The target is a PqqD family protein from Pseudooceanicola.

Target sequence: MPYARSVAGYDLEAHSGGLILRARSGSTEHRLDRVSGLVYTFCDGRTSNCEIAGYLAMILGDAAPGPREMDRIITRLSLLGLVEVQPSASAA

Starting minibinder: SSEEEFEEFLRELREEEGIDVEWVRELLRERGISPEEFMSIIGRQSRRARRVFIRLLGEAYGS

The two are predicted to dock like this:
Amino acid sequence: MPYARSVAGYDLEAHSGGLILRARSGSTEHRLDRVSGLVYTFCDGRTSNCEIAGYLAMILGDAAPGPREMDRIITRLSLLGLVEVQPSASAA
Amino acid sequence: SSEEEFEEFLRELREEEGIDVEWVRELLRERGISPEEFMSIIGRQSRRARRVFIRLLGEAYGS
Repeated sequence: MPYARSVAGYDLEAHSGGLILRARSGSTEHRLDRVSGLVYTFCDGRTSNCEIAGYLAMILGDAAPGPREMDRIITRLSLLGLVEVQPSASAA
Repeated sequence: SSEEEFEEFLRELREEEGIDVEWVRELLRERGISPEEFMSIIGRQSRRARRVFIRLLGEAYGS
């Protein structure tokens, strides 16, 4: 059951179009849509991708990412260097 | 209690962030989510992540 852990070093800004992540060092900036941003806020290495999807389904209903969309979101976050994907939960 | 934690969380959002949080109560009622369930869900998040989550959620819900 895979987990994603957010990479440190970004300042976060929520806005009407989604989430902006600004690297504290350098000029790197990433922009995520609202749903991807919501997923990102749960990526603590201790909540599985499946659990995140379940939580968002409770809160968002039909707007929540399904399993395939969840996989696409996590993959993109990983490719952007914003999360590290792990096979097991991070230690406390 | 979890309901006390929920009310404190909403108060902090109003006072520290200036966020109108009454939509959160309506969302939970519409979705059938108790304050305890909601706090259990967002309790996974750091304090900073929770604030970002609420701002993002408000944009999706209020739009």

All structures and outcomes here are computational: a prediction, not an assay, decides each comparison.

## Variant 1: Q45I

Q45I is predicted to boost binding and becomes the working design. In this binder loop, glutamine hydrogen-bonds to target T41 and rests against F42. Isoleucine gives up the hydrogen bond but packs against both, and binder R44 now reaches target F42 too. This patch appears to reward nonpolar contact.

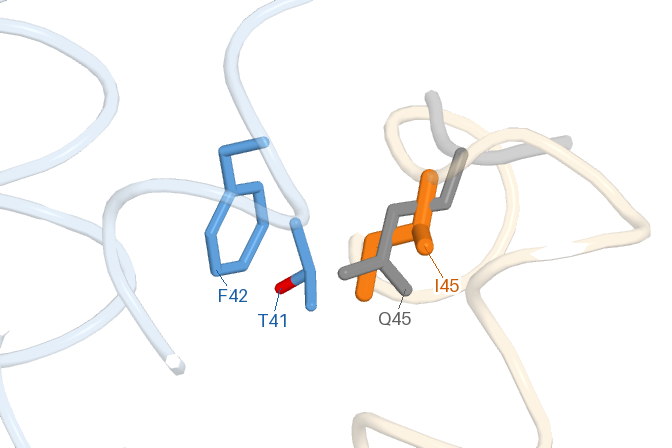
Q45I beside target T41 and F42, with the old side chain gray, the new one orange and target residues blue. In every panel, a dashed line is a polar contact in that particular model; the description keeps to bonds found in a majority of the models.

## Variant 2: E37R

E37R leaves predicted binding about the same and is not kept. Glutamate and arginine at this helix 3 position both lie against target M58, suggesting that the contact is indifferent to charge.

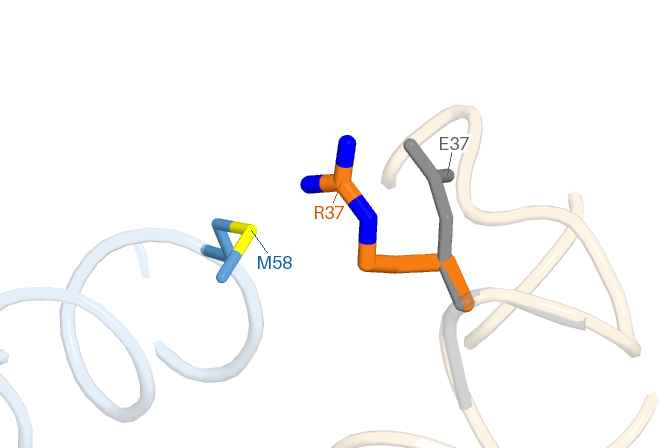
E37R beside target M58.

## Variant 3: I45R, R48E, A49N, V52E

With I45R, R48E, A49N and V52E, predicted binding is far weaker. Binder R45 trades packing against target T41 for a salt bridge to D44 and a hydrogen bond to T47, while binder R44 loses target F42, R46 and T47. In helix 4, N49 and E52 gain hydrogen bonds to the target backbone, but E48 sits near the like-charged target D11. That repulsion and the disturbance of R44 may both contribute.

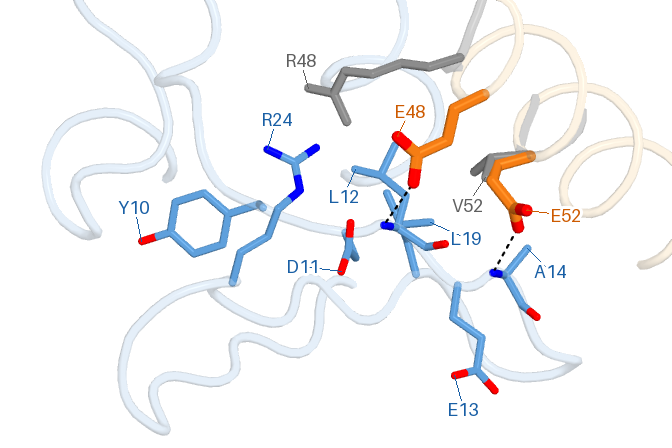
R48E and V52E with target Y10, D11, L12, E13, A14 and R24.

## Variant 4: R48S, V52L, L56F, L57A

The helix 4 mutations R48S, V52L, L56F and L57A rank far lower together. Binder S48 loses the hydrogen bond to target Y10's backbone, F56 loses target G37 and R34, and A57 only grazes target I59. Binder I33 and I41 also let go of I59. Looser hydrophobic packing plausibly outweighs gains such as binder L52 reaching target A14.

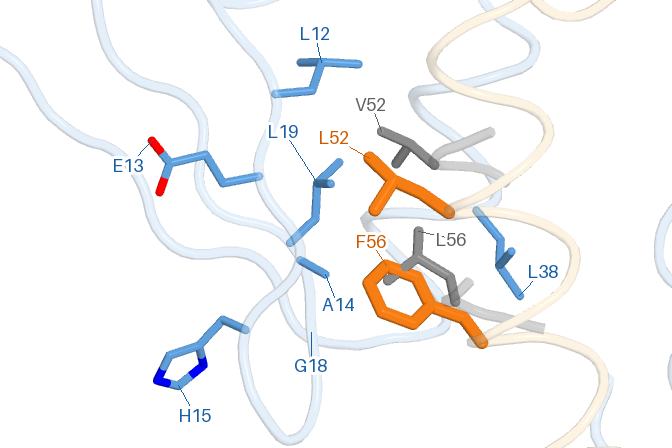
L56F and V52L with target L12, A14, G18, L19 and L38.

## Variant 5: R11E, I45R, L57I

R11E, I45R and L57I make a much poorer predicted binder. Position 11, in helix 1, has no lasting target contact either way. Binder R45 again pairs with target D44 while leaving T41, and binder R44 comes off target F42 and Y55. I57 keeps target I59 and adds L38, but its backbone no longer bonds to target R34. The new salt bridge apparently cannot repay these losses.

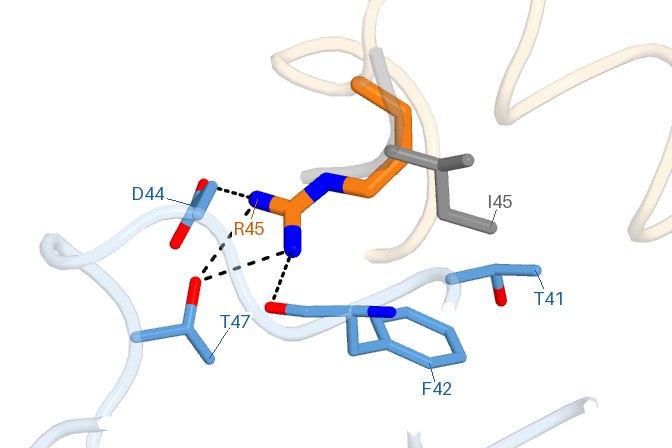
I45R with target T41, F42, D44 and T47.

## Variant 6: L27H, R31K, F53M

Combining L27H, R31K and F53M is predicted to diminish binding sharply. In helix 2, H27 gains a hydrogen bond to target I59's backbone, while position 31 stays marginal. In helix 4, M53 keeps target L38 and F42 but loses T41, as does binder I45. A flexible methionine may fill this site less well than an aromatic ring, though its effect is not isolated.

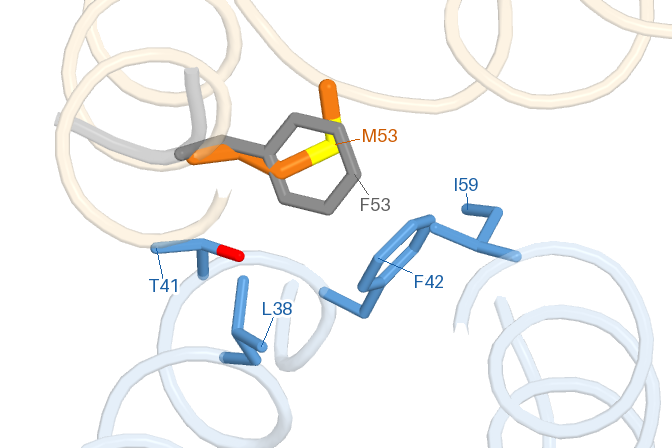
F53M with target L38, T41, F42 and I59.

## Variant 7: R44Y, S46H, V52I, L57Q

The variant carrying R44Y, S46H, V52I and L57Q ranks far lower. In helix 3, Y44 preserves packing against target F42 and Y55 but lacks arginine's hydrogen bonds to target T47 and the R46 backbone. Q57 places a polar amide against hydrophobic target I59. Either change could be costly. Binder loop residue 46 still only brushes target T41, while I52 adds target A14 and T41.

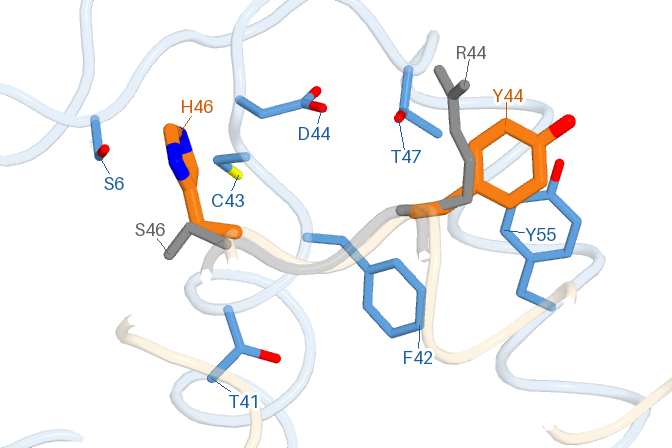
R44Y and S46H with target T41, F42, T47 and Y55.

## Variant 8: V24I, A49N, V52I, E59Q

Predicted binding is stronger with V24I, A49N, V52I and E59Q, which join Q45I in the working design. Along helix 4, N49 adds a hydrogen bond to target T41's backbone, I52 extends its packing from target L12 to T41, and Q59 bonds to target H15's backbone. I24, in helix 2, has no stable target contact. The helix 4 mutations are the likelier contributors, but none can be credited alone.

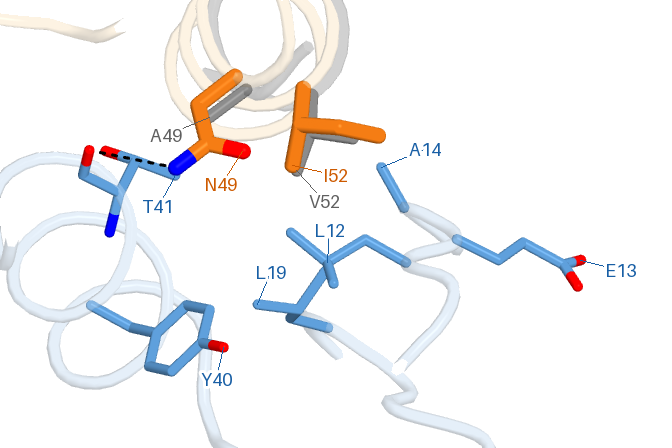
V52I and A49N with target L12, A14, L19 and T41.

## Variant 9: L56R

L56R alone makes predicted binding far weaker. The helix 4 leucine nestles among target A14, G18, L19, G37 and L38. Arginine finds a hydrogen bond to target H15's backbone but abandons A14, L19 and G37. This nonpolar hollow seems poorly suited to a long, charged side chain, and L56 stays.

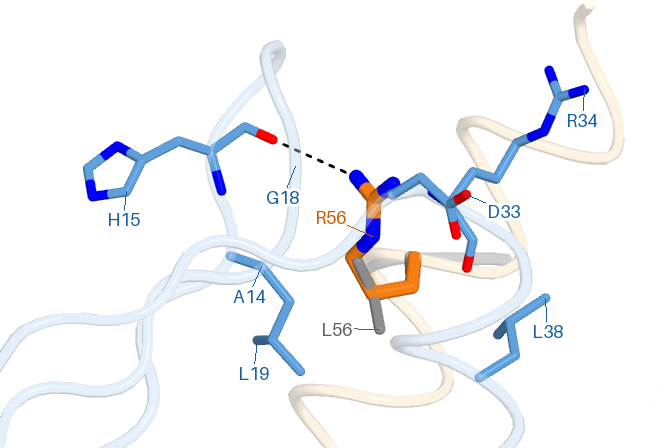
L56R with target A14, H15, G18, L19, R34 and L38.

## Variant 10: V21T, E36R, E37R

V21T, E36R and E37R rank about level with the working design, which stands. Binder positions 21, in helix 2, and 36, in helix 3, have no persistent target contact before or after. R37 simply preserves the contact with target M58.

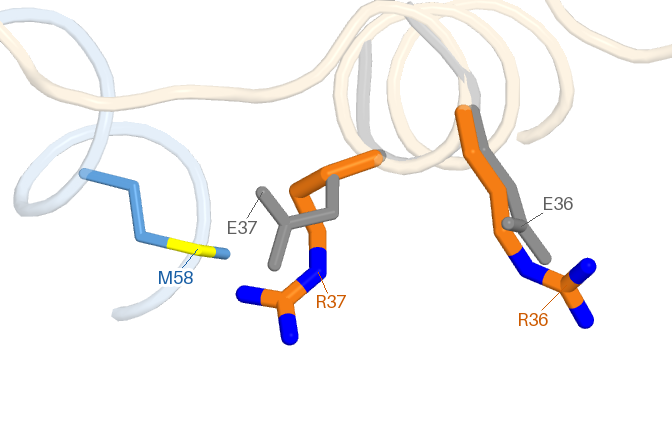
E37R and E36R with target M58.

## Variant 11: E37R

On its own in the updated working design, E37R again makes little difference to predicted binding and is dropped. Either side chain touches target M58, probably through its aliphatic stem.

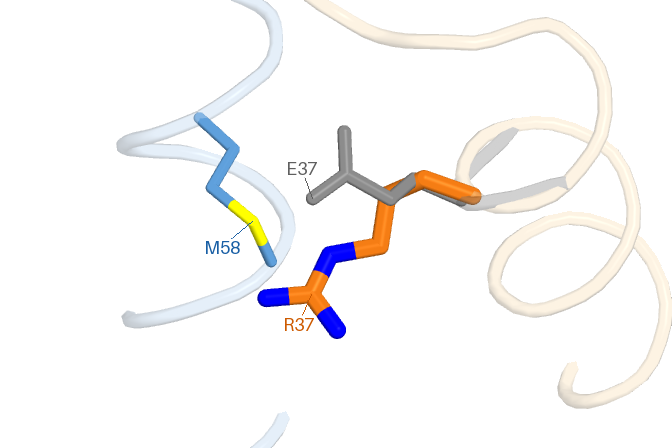
E37R next to target M58.

## Variant 12: I19M

I19M yields a comparable predicted binder and is not carried forward. Neither residue at this binder loop position steadily engages the target, which fits the flat result.

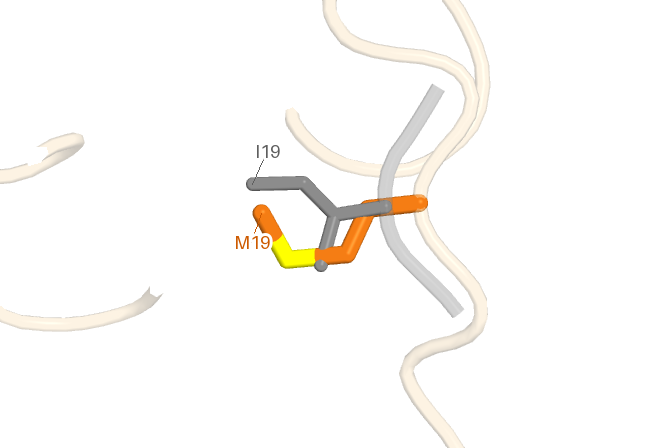
I19M, with no target residue near enough to draw.

## Variant 13: R44E, R48D, L57H

R44E, R48D and L57H are predicted to diminish binding greatly. Binder E44 retains target F42, Y55 and T47 but loses the salt bridge to E51 and the hydrogen bond to R46's backbone. D48 disengages from target Y10, and H57 stays against target I59 but loses its backbone bond to R34. An acid at binder position 44 plausibly suits target E51 poorly, although the other mutations may share the cost.

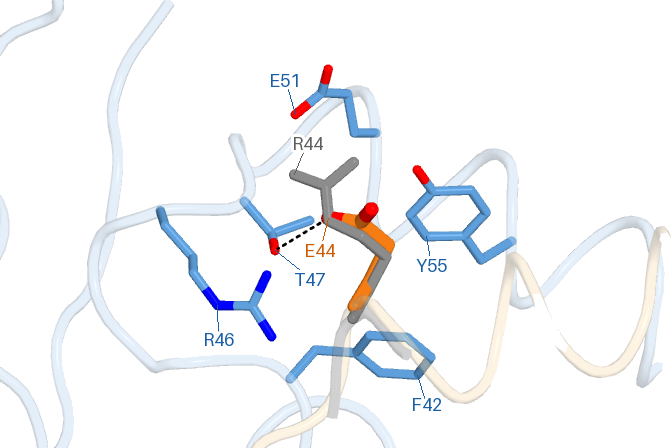
R44E with target F42, R46, T47, E51 and Y55.

## Variant 14: N49L, I52F, A60F

Predicted binding holds roughly steady with N49L, I52F and A60F, so none is kept. Late in helix 4, where alanine hardly reaches target R34, F60 contacts target R34, V35, L38, L60 and A63. F52 exchanges target T41 for E13 and L19. Meanwhile, binder positions 48 and 49 lose their hydrogen bonds to the target backbone, so gains and losses may cancel.

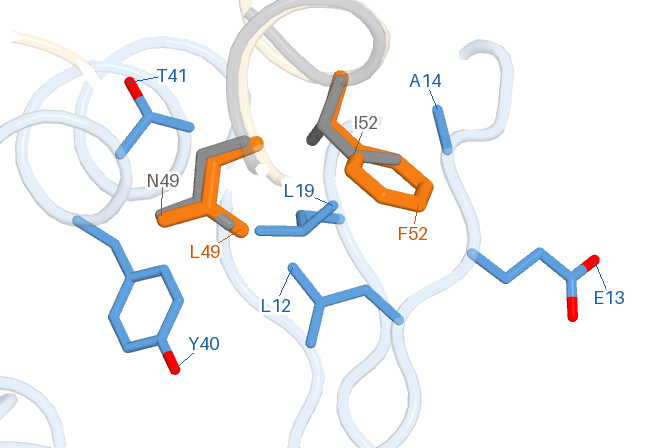
I52F and N49L with target L12, E13, L19 and T41.

## Variant 15: R48Q, I52V, A60I

R48Q, I52V and A60I leave the ranking essentially unchanged and are set aside. Binder Q48 loses target Y10 and V52 loses target T41, while I60 gains packing against target R34. Either the lost contacts matter little or the larger residue at position 60 compensates.

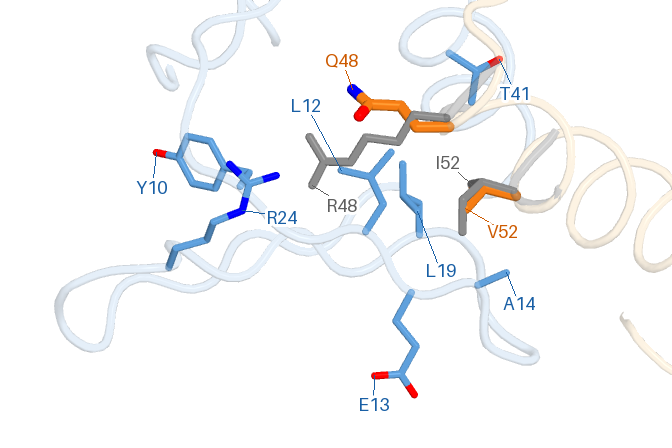
I52V and R48Q with target Y10, L12, R24 and T41.

## Variant 16: R51F, A60V, G62F

R51F, A60V and G62F, all in helix 4, give a better predicted binder and enter the working design. V60 settles against target R34 and L60, although binder I52 loses target T41. Neither phenylalanine makes a lasting target contact. Valine's packing may help, but other variants with larger residues there rank no higher, so contacts do not fully explain the gain.

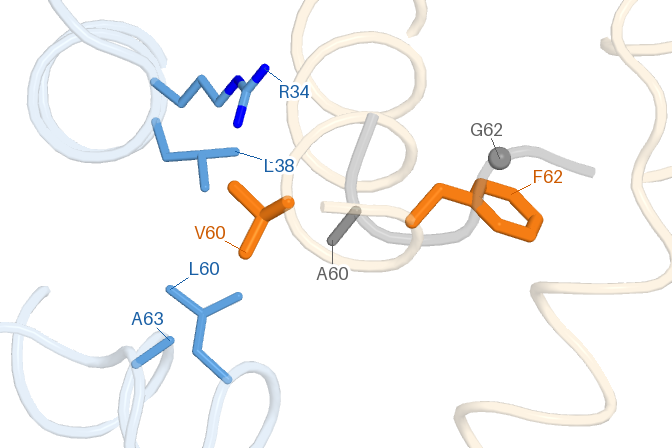
A60V and G62F with target R34, L38, L60 and A63.

## Final design

The best design carries V24I, Q45I, A49N, R51F, V52I, E59Q, A60V and G62F. It ranks far higher than the start, and its interface is confidently predicted.

Final sequence: SSEEEFEEFLRELREEEGIDVEWIRELLRERGISPEEFMSIIGRISRRNRFIFIRLLGQVYFS

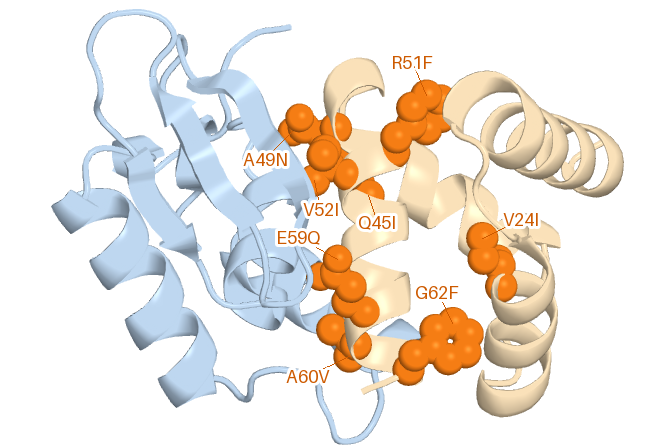
The final complex, with the target pale blue, the binder pale orange and side chains that differ from the start as orange spheres.

## What the predictions favor

The predictions favor a hydrophobic center: binder I41, I45, F53 and L57 cover target L38, T41, F42, Y55, M58 and I59, while L56 fills the hollow around target L19 and G37. Single mutations support isoleucine over glutamine at binder position 45 and leucine over arginine at 56.

Evidence for the rim comes from combined mutations. It favors arginine at binder position 44, facing target T47 and E51, amides at 49 and 59 that bond to the target backbone, and branched nonpolar residues at 52 and 60. Binder positions 19, 21, 36 and 37 tolerate the changes tried.

The clearest thing to avoid in the binder is arginine at 56. Arginine at 45, acids at 48 or 52, and replacements of R44, F53 or L57 are also suspect: they appear only in much poorer predicted binders, though always alongside other mutations.